Designing a minibinder for MobC

The target is the plasmid mobilization relaxosome protein MobC from Bacteroidales.

Target sequence: MKANKRDRIVKVRLTNLEYEELTKASKSSKCMSDYFRQRVFRKGVGLIDPKEFIRSMDEICLEMKRIGNNINQLARYVNIHKEEVNQEVLNEVEKKMAEYVIMQDKLNVTWRKLMSIK

Starting binder sequence: MTVEELAERFERRYEENPDDLSAFMRLASEVIRLARDFSPEEKKEIVILIVKKYQELRRRRAQ

Folding the sequences together gives this model.
Amino acid sequence: MKANKRDRIVKVRLTNLEYEELTKASKSSKCMSDYFRQRVFRKGVGLIDPKEFIRSMDEICLEMKRIGNNINQLARYVNIHKEEVNQEVLNEVEKKMAEYVIMQDKLNVTWRKLMSIK
Amino acid sequence: MTVEELAERFERRYEENPDDLSAFMRLASEVIRLARDFSPEEKKEIVILIVKKYQELRRRRAQ
């Protein structure tokens, strides 16, 4: 028994407004059928809570802002002291820039999940 | 690779996309990683250059 063939059809009646909304929403997809499958089966299989997605996005953005501000404070200190700055400060700059990149990666993953839900 | 060669590489790559913070952080992290085995003084030179460019970028984005 082979389950991969698409040989079942479902018909759905839509109001003009619903049709216009579906058409607009599916513009970035190959066709309405492809949009429907992406929305129904990707959401139906995933355990993604939209509220948790939004919260995760906000937390990541907030943390990136905090790290960026920390780097900026370190940068001001380094620019004032230049060659006299000790190695611990330089190591902290390195550490914070690496942490920022880690959060950028998290943001990109979260964003891709959101883009695939849309 | 010498510290001078790495600094030139950083500046060249920075100028290709000077207003993209995401690209900057990845470049900076890569360059610092490549400088790992440099002397403390050479690493300092690299980090000071990176920090200077970071401040320039932050000022432009704040406008």

Every structure and every effect on binding here comes from a computer prediction, so each is presumably a reasonable guess, but none is a measurement.

1. Phe24His/Ala28Gly/Ser29Lys/Arg58Ala sharply decreases predicted affinity relative to the starting design, which remains the parent. In the parent, Phe24, Ala28 and Ser29 on binder helix 2 graze the target around Met97, Ala98 and Val101, while Arg58 on helix 3 brushes target Gly68 and Asn72. The variant has no reliable bound position. Added polarity beside a hydrophobic patch may hurt, but the four swaps cannot be judged separately.

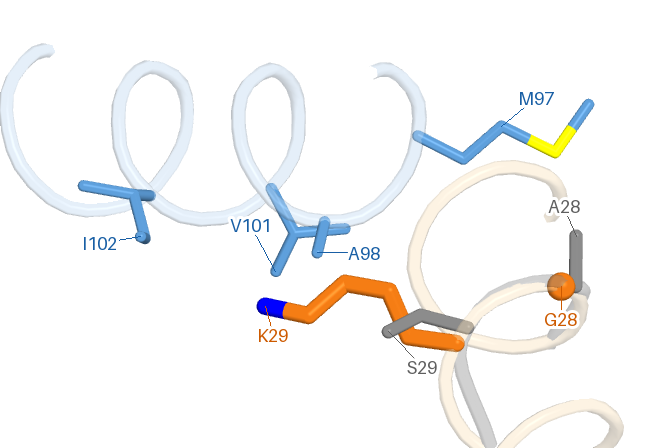
Ser29Lys and Ala28Gly, overlaid on the parent's pose near target Met97, Ala98 and Val101, with old side chains gray, new ones orange and target residues blue. Dashes in these pictures mark polar contacts in a single prediction; the description keeps to bonds found in a majority of the models.

2. With Leu21Val/Met25Arg/Pro40Ile/Ile48Val, predicted affinity decreases steeply, and no convincing complex emerges. The parent's Met25 nestles against target Ile71, Met97 and Tyr100, and its Ile48 rests on target Lys82; Leu21 and Pro40 make only glancing contact. Arginine brings a charge into the nonpolar site of Met25, making it a likely, though unproven, culprit.

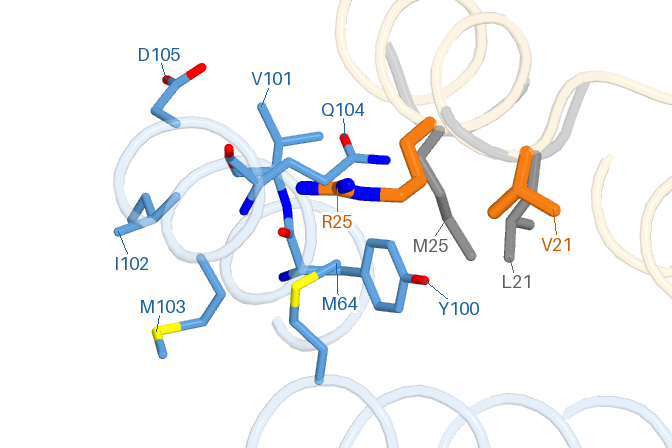
Met25Arg and Leu21Val, overlaid on the parent's pose near target Tyr100, Val101 and Gln104.

3. Lys43Glu/Val51His/Tyr54Gln/Arg58Tyr, all on helix 3, also brings a large decrease in predicted affinity. In the parent, Val51 meets target Ala75 and Val78, while Tyr54 lies over target Ile71, Asn72 and Ala75 and hydrogen bonds to the Gly68 backbone. Lys43 and Arg58 are peripheral. Making both packing residues more polar could explain why the variant finds no dependable placement.

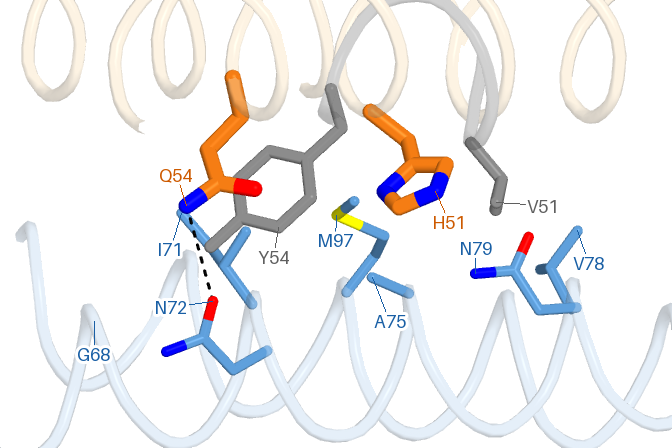
Tyr54Gln and Val51His near target Gly68, Ile71, Asn72, Ala75 and Val78.

4. Ala28Pro alone decreases predicted affinity greatly and leaves the binding mode uncertain. The parent's Ala28 only skims target Met97, so there is little direct contact to lose. Proline, however, lacks the backbone NH that a helix needs for hydrogen bonding, and it probably distorts helix 2 where it faces the target.

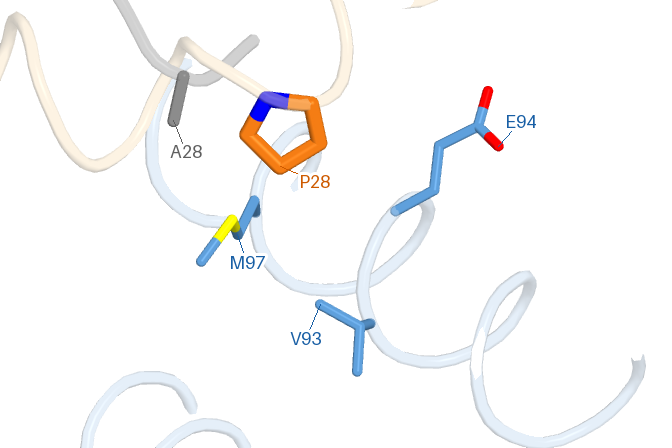
Ala28Pro, overlaid on the parent's pose near target Val93, Glu94 and Met97.

5. Predicted affinity decreases heavily with Phe24Arg/Ala28Gly, again without a trustworthy complex. Both parent residues sit at the edge of target Met97. Arginine is a poor partner for that nonpolar side chain, and losing the phenylalanine ring may also loosen the binder's own packing. Glycine arrives in the same step, so its effect is unresolved.

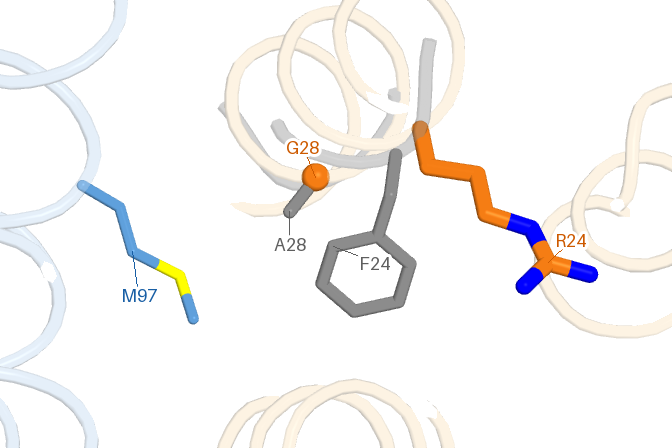
Phe24Arg and Ala28Gly, overlaid on the parent's pose beside target Met97.

6. Pro40Asp/Gln55Trp produces a large decrease in predicted affinity. On the parent's helix 3, Pro40 just reaches target Gln87 and Gln55 leans on target Ala75; the variant cannot be placed with confidence. Tryptophan may be too bulky at 55, or aspartate may be unwelcome near target Leu90, and this step cannot distinguish the two.

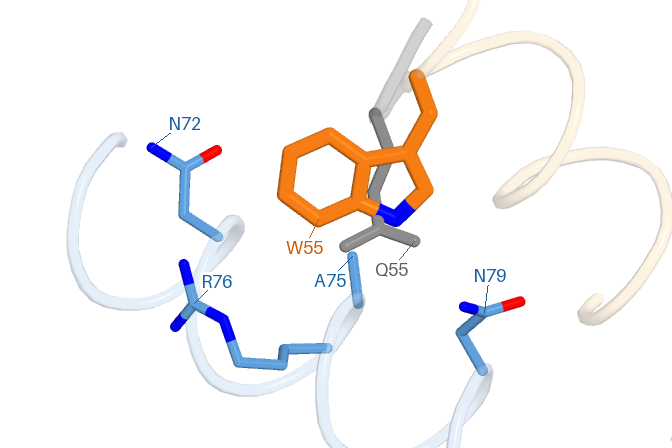
Gln55Trp near target Asn72, Ala75, Arg76 and Asn79.

7. For Ala28Ile/Pro40Trp, predicted affinity decreases markedly and no clear docking arrangement remains. Both swaps enlarge residues that only brush the target, Ala28 at Met97 and Pro40 at Gln87. A light contact does not guarantee spare room, and either larger side chain might crowd its surroundings.

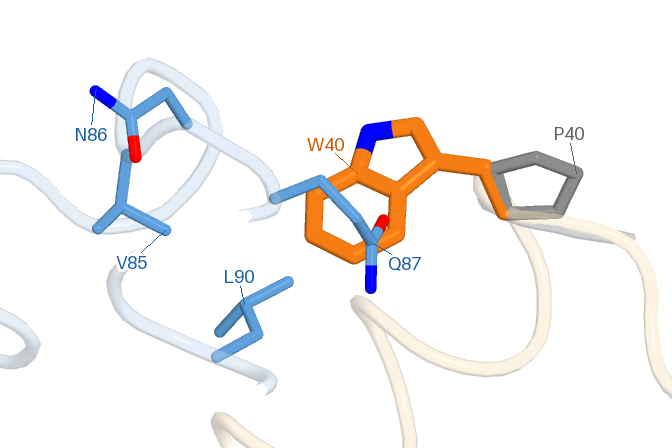
Pro40Trp, overlaid on the parent's pose near target Val85, Asn86, Gln87 and Leu90.

8. Arg26Glu/Ile32Val decreases predicted affinity by a wide margin, with no reliable complex. On the parent's helix 2, Arg26 forms a salt bridge with target Asp105 and Ile32 rests against target Glu94. Glutamate would turn that attraction into repulsion, which seems more damaging than trimming isoleucine to valine, although neither swap is tested alone.

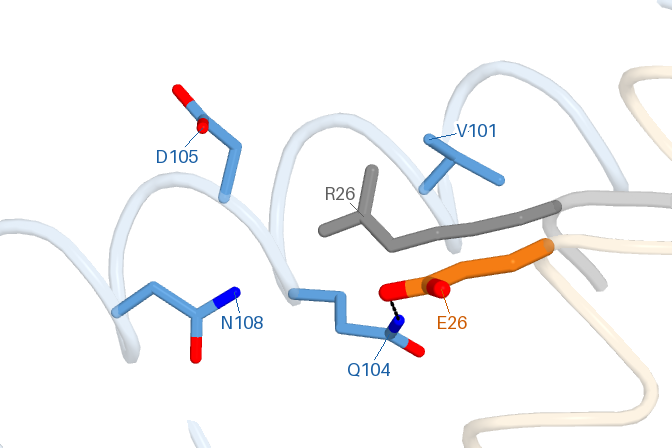
Arg26Glu near target Val101, Gln104, Asp105 and Asn108.

9. The single swap Tyr54His causes a steep decrease in predicted affinity, and the binder no longer settles into a credible position. Histidine is aromatic, but shorter and more polar than tyrosine. It probably cannot both cover target Ile71, Asn72 and Ala75 and reach the Gly68 backbone as the parent's tyrosine does.

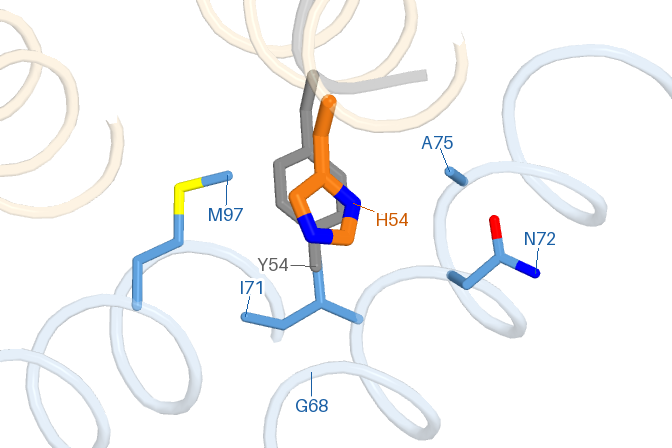
Tyr54His near target Gly68, Ile71, Asn72 and Ala75.

10. With Met25Asn, predicted affinity decreases drastically and the bound arrangement becomes uncertain. Methionine extends a flexible, nonpolar chain to target Ile71, Met97 and Tyr100. The short, polar asparagine would likely leave that space underfilled and its own amide poorly satisfied. Because the swap comes alone, it shows how much the prediction depends on this position.

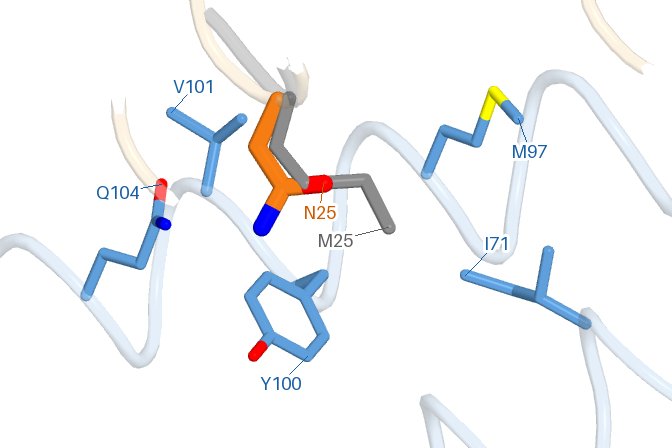
Met25Asn, overlaid on the parent's pose near target Ile71, Met97 and Tyr100.

11. Ser22Asp/Leu57Ser increases predicted affinity, and this variant becomes the parent. Ser22 on helix 2 already hydrogen bonds to target Gln104. Asp22 keeps that link, adds a hydrogen bond involving backbone and packs against the same residue; a carboxylate is a good acceptor for a glutamine amide. Binder Val47 also gains contact with target Glu94. Neither leucine nor serine at 57 steadily touches the target, so Asp22 is the likelier contributor, though it is not isolated.

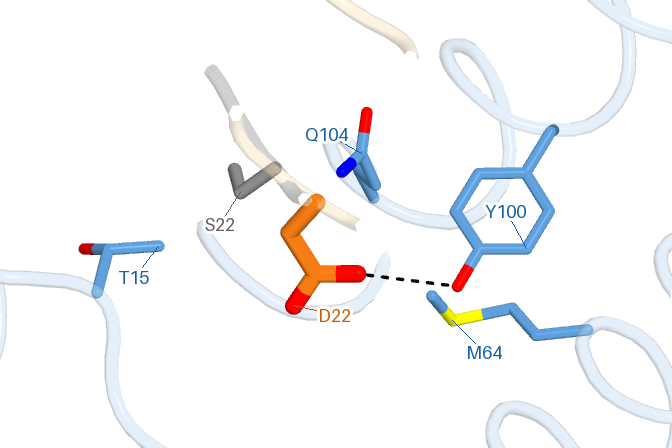
Ser22Asp near target Met64, Tyr100 and Gln104.

12. Leu21His/Ser29Asp/Lys44Tyr/Val51Leu strongly decreases predicted affinity against the new parent, leaving no dependable complex. The parent's Lys44 hydrogen bonds to the backbone of target Glu83 and Val85 and lies along Leu90. Tyrosine is unlikely to reproduce the reach and charge of that lysine. The other swaps alter Leu21 against target Tyr100, Ser29 near target Ala98 and Val101, and Val51 against target Ala75 and Val78, so the cause may be shared.

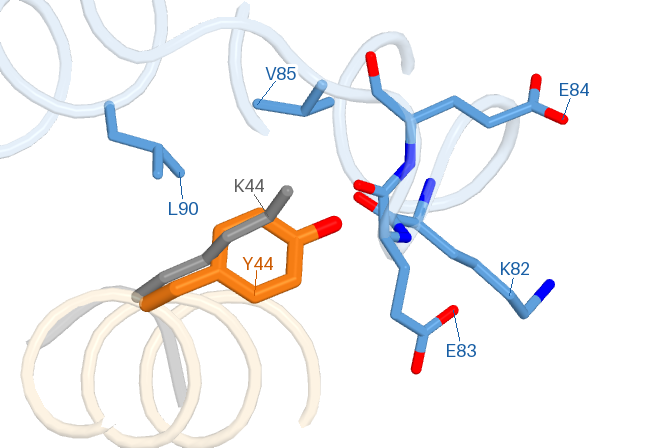
Lys44Tyr, overlaid on the parent's pose near target Lys82, Glu83, Val85 and Leu90.

13. Predicted affinity decreases sharply with Met25Ile. Ile25 still meets target Met97 and Tyr100 but no longer reaches Ile71. Elsewhere, binder Ala28 gains packing on target Met97, while Lys44 and Val47 lose theirs on target Glu83 and Glu94, respectively. Hydrophobicity alone is evidently insufficient: the shorter, branched isoleucine seems to fit this site less well than methionine.

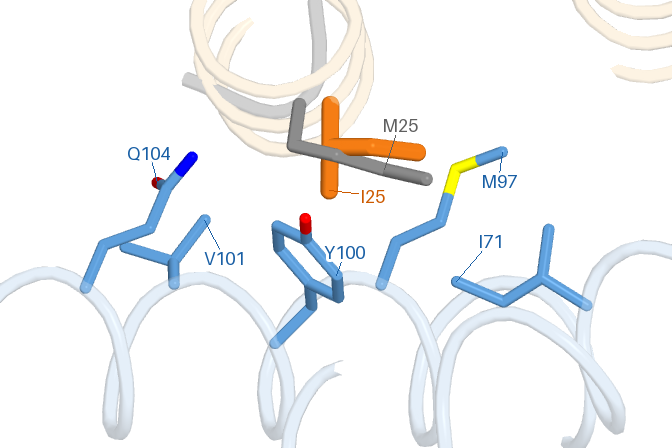
Met25Ile near target Ile71, Met97 and Tyr100.

14. Pro40Phe increases predicted affinity and is carried forward with Asp22 and Ser57. Where proline only grazed target Gln87, the ring lies against Asn86, Gln87 and Leu90, plausibly extending the buried surface to this target loop and the adjoining helix. Binder Lys44 shifts from target Glu83 to a hydrogen bond with the Lys82 backbone and packing on Val85. Binder Arg26 gains target Val101, while Val47 loses Glu94. Isoleucine, aspartate and tryptophan at 40 appear only alongside other swaps, so those steps do not show that phenylalanine is the sole option.

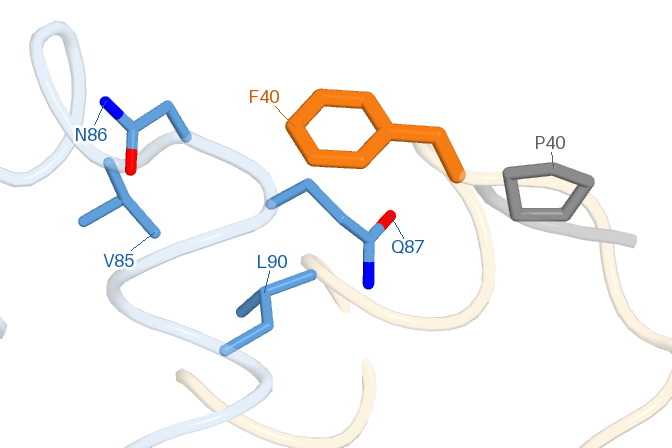
Pro40Phe near target Val85, Asn86, Gln87 and Leu90.

15. With Met25Phe/Gln55Tyr, there is a large decrease in predicted affinity. Phe25 touches target Ile71, Met97 and Tyr100, whereas this parent's methionine packs on Ile71 and Tyr100. Tyr55 keeps target Ala75, adds Asn79 and hydrogen bonds to the Arg76 backbone. Meanwhile binder Leu21 loses target Tyr100, and Arg58 loses a hydrogen bond to target Asn72. These contacts do not readily explain so large a drop, though the rings may disturb the fit around them.

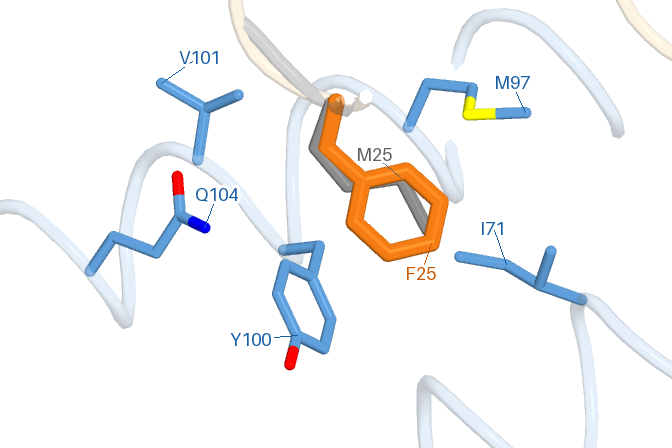
Met25Phe near target Ile71, Met97 and Tyr100.

16. Arg26Asp/Lys43Pro/Lys44Ile/Ile48Ala decreases predicted affinity severely, and no credible complex forms. Asp26 puts a negative charge opposite target Asp105, Ile44 cannot make lysine's side-chain hydrogen bond to the target Lys82 backbone, and Ala48 offers less surface to that same residue. Position 43 only brushes target Gln87 and Leu90, but proline there could bend helix 3. Any of these might contribute.

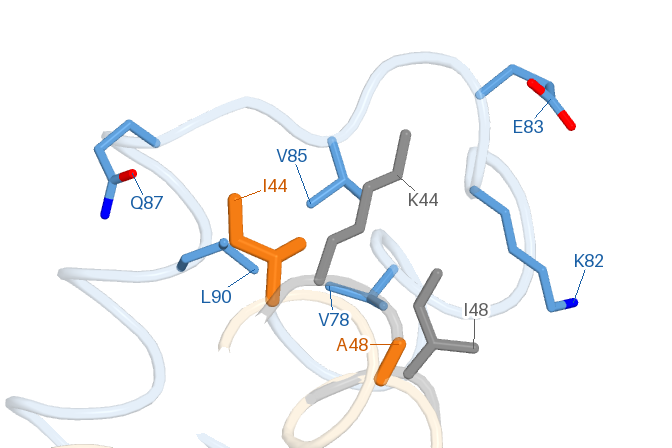
Lys44Ile and Ile48Ala, overlaid on the parent's pose near target Val78, Lys82, Val85 and Leu90.

17. Under Ile48Leu/Tyr54Lys, predicted affinity decreases substantially. Leu48 keeps target Lys82 and adds Val78. Lys54 retains contact with target Ile71 and the hydrogen bond that this parent's tyrosine makes to Asn72, but gives up packing on Asn72 and Ala75. Binder Met25 also loses target Ile71, and Arg58 its hydrogen bond to Asn72. Read with step 9, this suggests that tyrosine's broad ring matters beyond its hydrogen bonding.

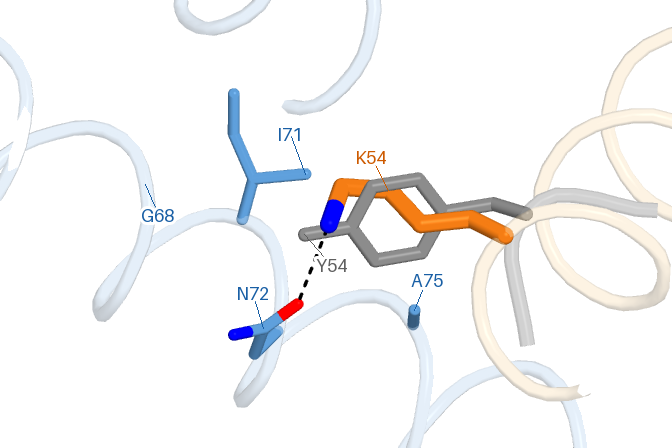
Tyr54Lys near target Gly68, Ile71, Asn72 and Ala75.

18. Ala28Gly/Gln55Leu/Arg58Met/Arg61Ala increases predicted affinity, and all four swaps are kept. Leu55 spans target Ala75 and Asn79, where glutamine packed only on Ala75, and its nonpolar surface may suit the alanine better. Met58 gives up arginine's hydrogen bond and packing with target Asn72, while position 61 has no steady contact before or after. Gly28 eases off target Met97 as binder Phe24 settles onto it, and Leu21 loses target Tyr100. No swap earns the credit alone, but glycine at 28 is tolerated here, which casts suspicion on its companions in steps 1 and 5.

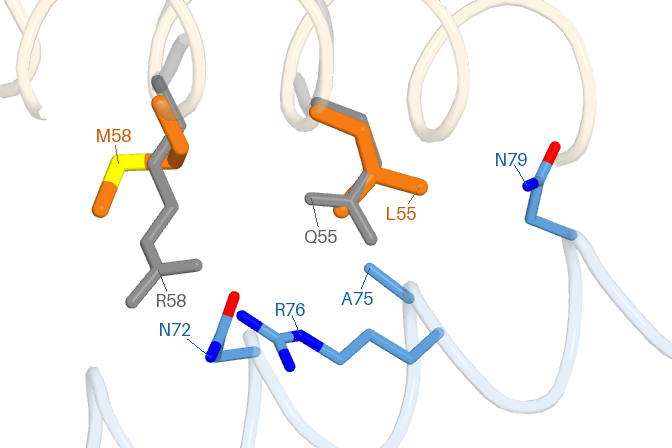
Gln55Leu and Arg58Met near target Asn72, Ala75, Arg76 and Asn79.

The best design is the product of step 18, carrying Ser22Asp/Ala28Gly/Pro40Phe/Gln55Leu/Leu57Ser/Arg58Met/Arg61Ala. Its predicted affinity is far above that of the starting design, and its interface is modelled with confidence.

Final binder sequence: MTVEELAERFERRYEENPDDLDAFMRLGSEVIRLARDFSFEEKKEIVILIVKKYLESMRRAAQ

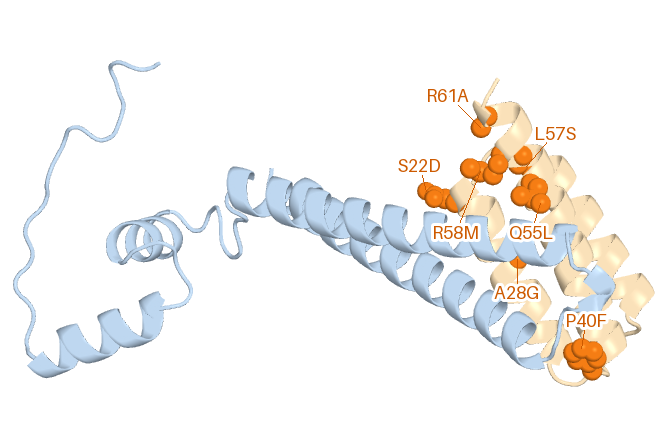
The whole final complex, with the target pale blue, the binder pale orange and side chains that differ from the start as orange spheres.

Against MobC, the predictions favor a binder that lays two helices over a largely nonpolar surface, with polar contacts at its edges. The clearest preferences are methionine at binder position 25, reaching target Ile71, Met97 and Tyr100, and tyrosine at 54, covering target Ile71, Asn72 and Ala75. Phenylalanine at 40 extends the interface to target Asn86, Gln87 and Leu90. Nonpolar side chains at binder positions 24, 32, 47, 48, 50, 51 and 55 complete the packing, though their individual contributions are untested. At the edges, the favored designs pair Asp22 with target Gln104, Arg26 with target Asp105, and Lys44 with the target backbone around Lys82.

The predictions disfavor asparagine or isoleucine at binder position 25, histidine at 54 and proline at 28. With less certainty, since these swaps come in groups, they also argue against acids at 26, charge at 24 or 25, replacing Lys44, and large aromatic rings at 25 or 55. Overall, they favor side chains that match the shape of each site, and extra contacts alone do not ensure higher predicted affinity.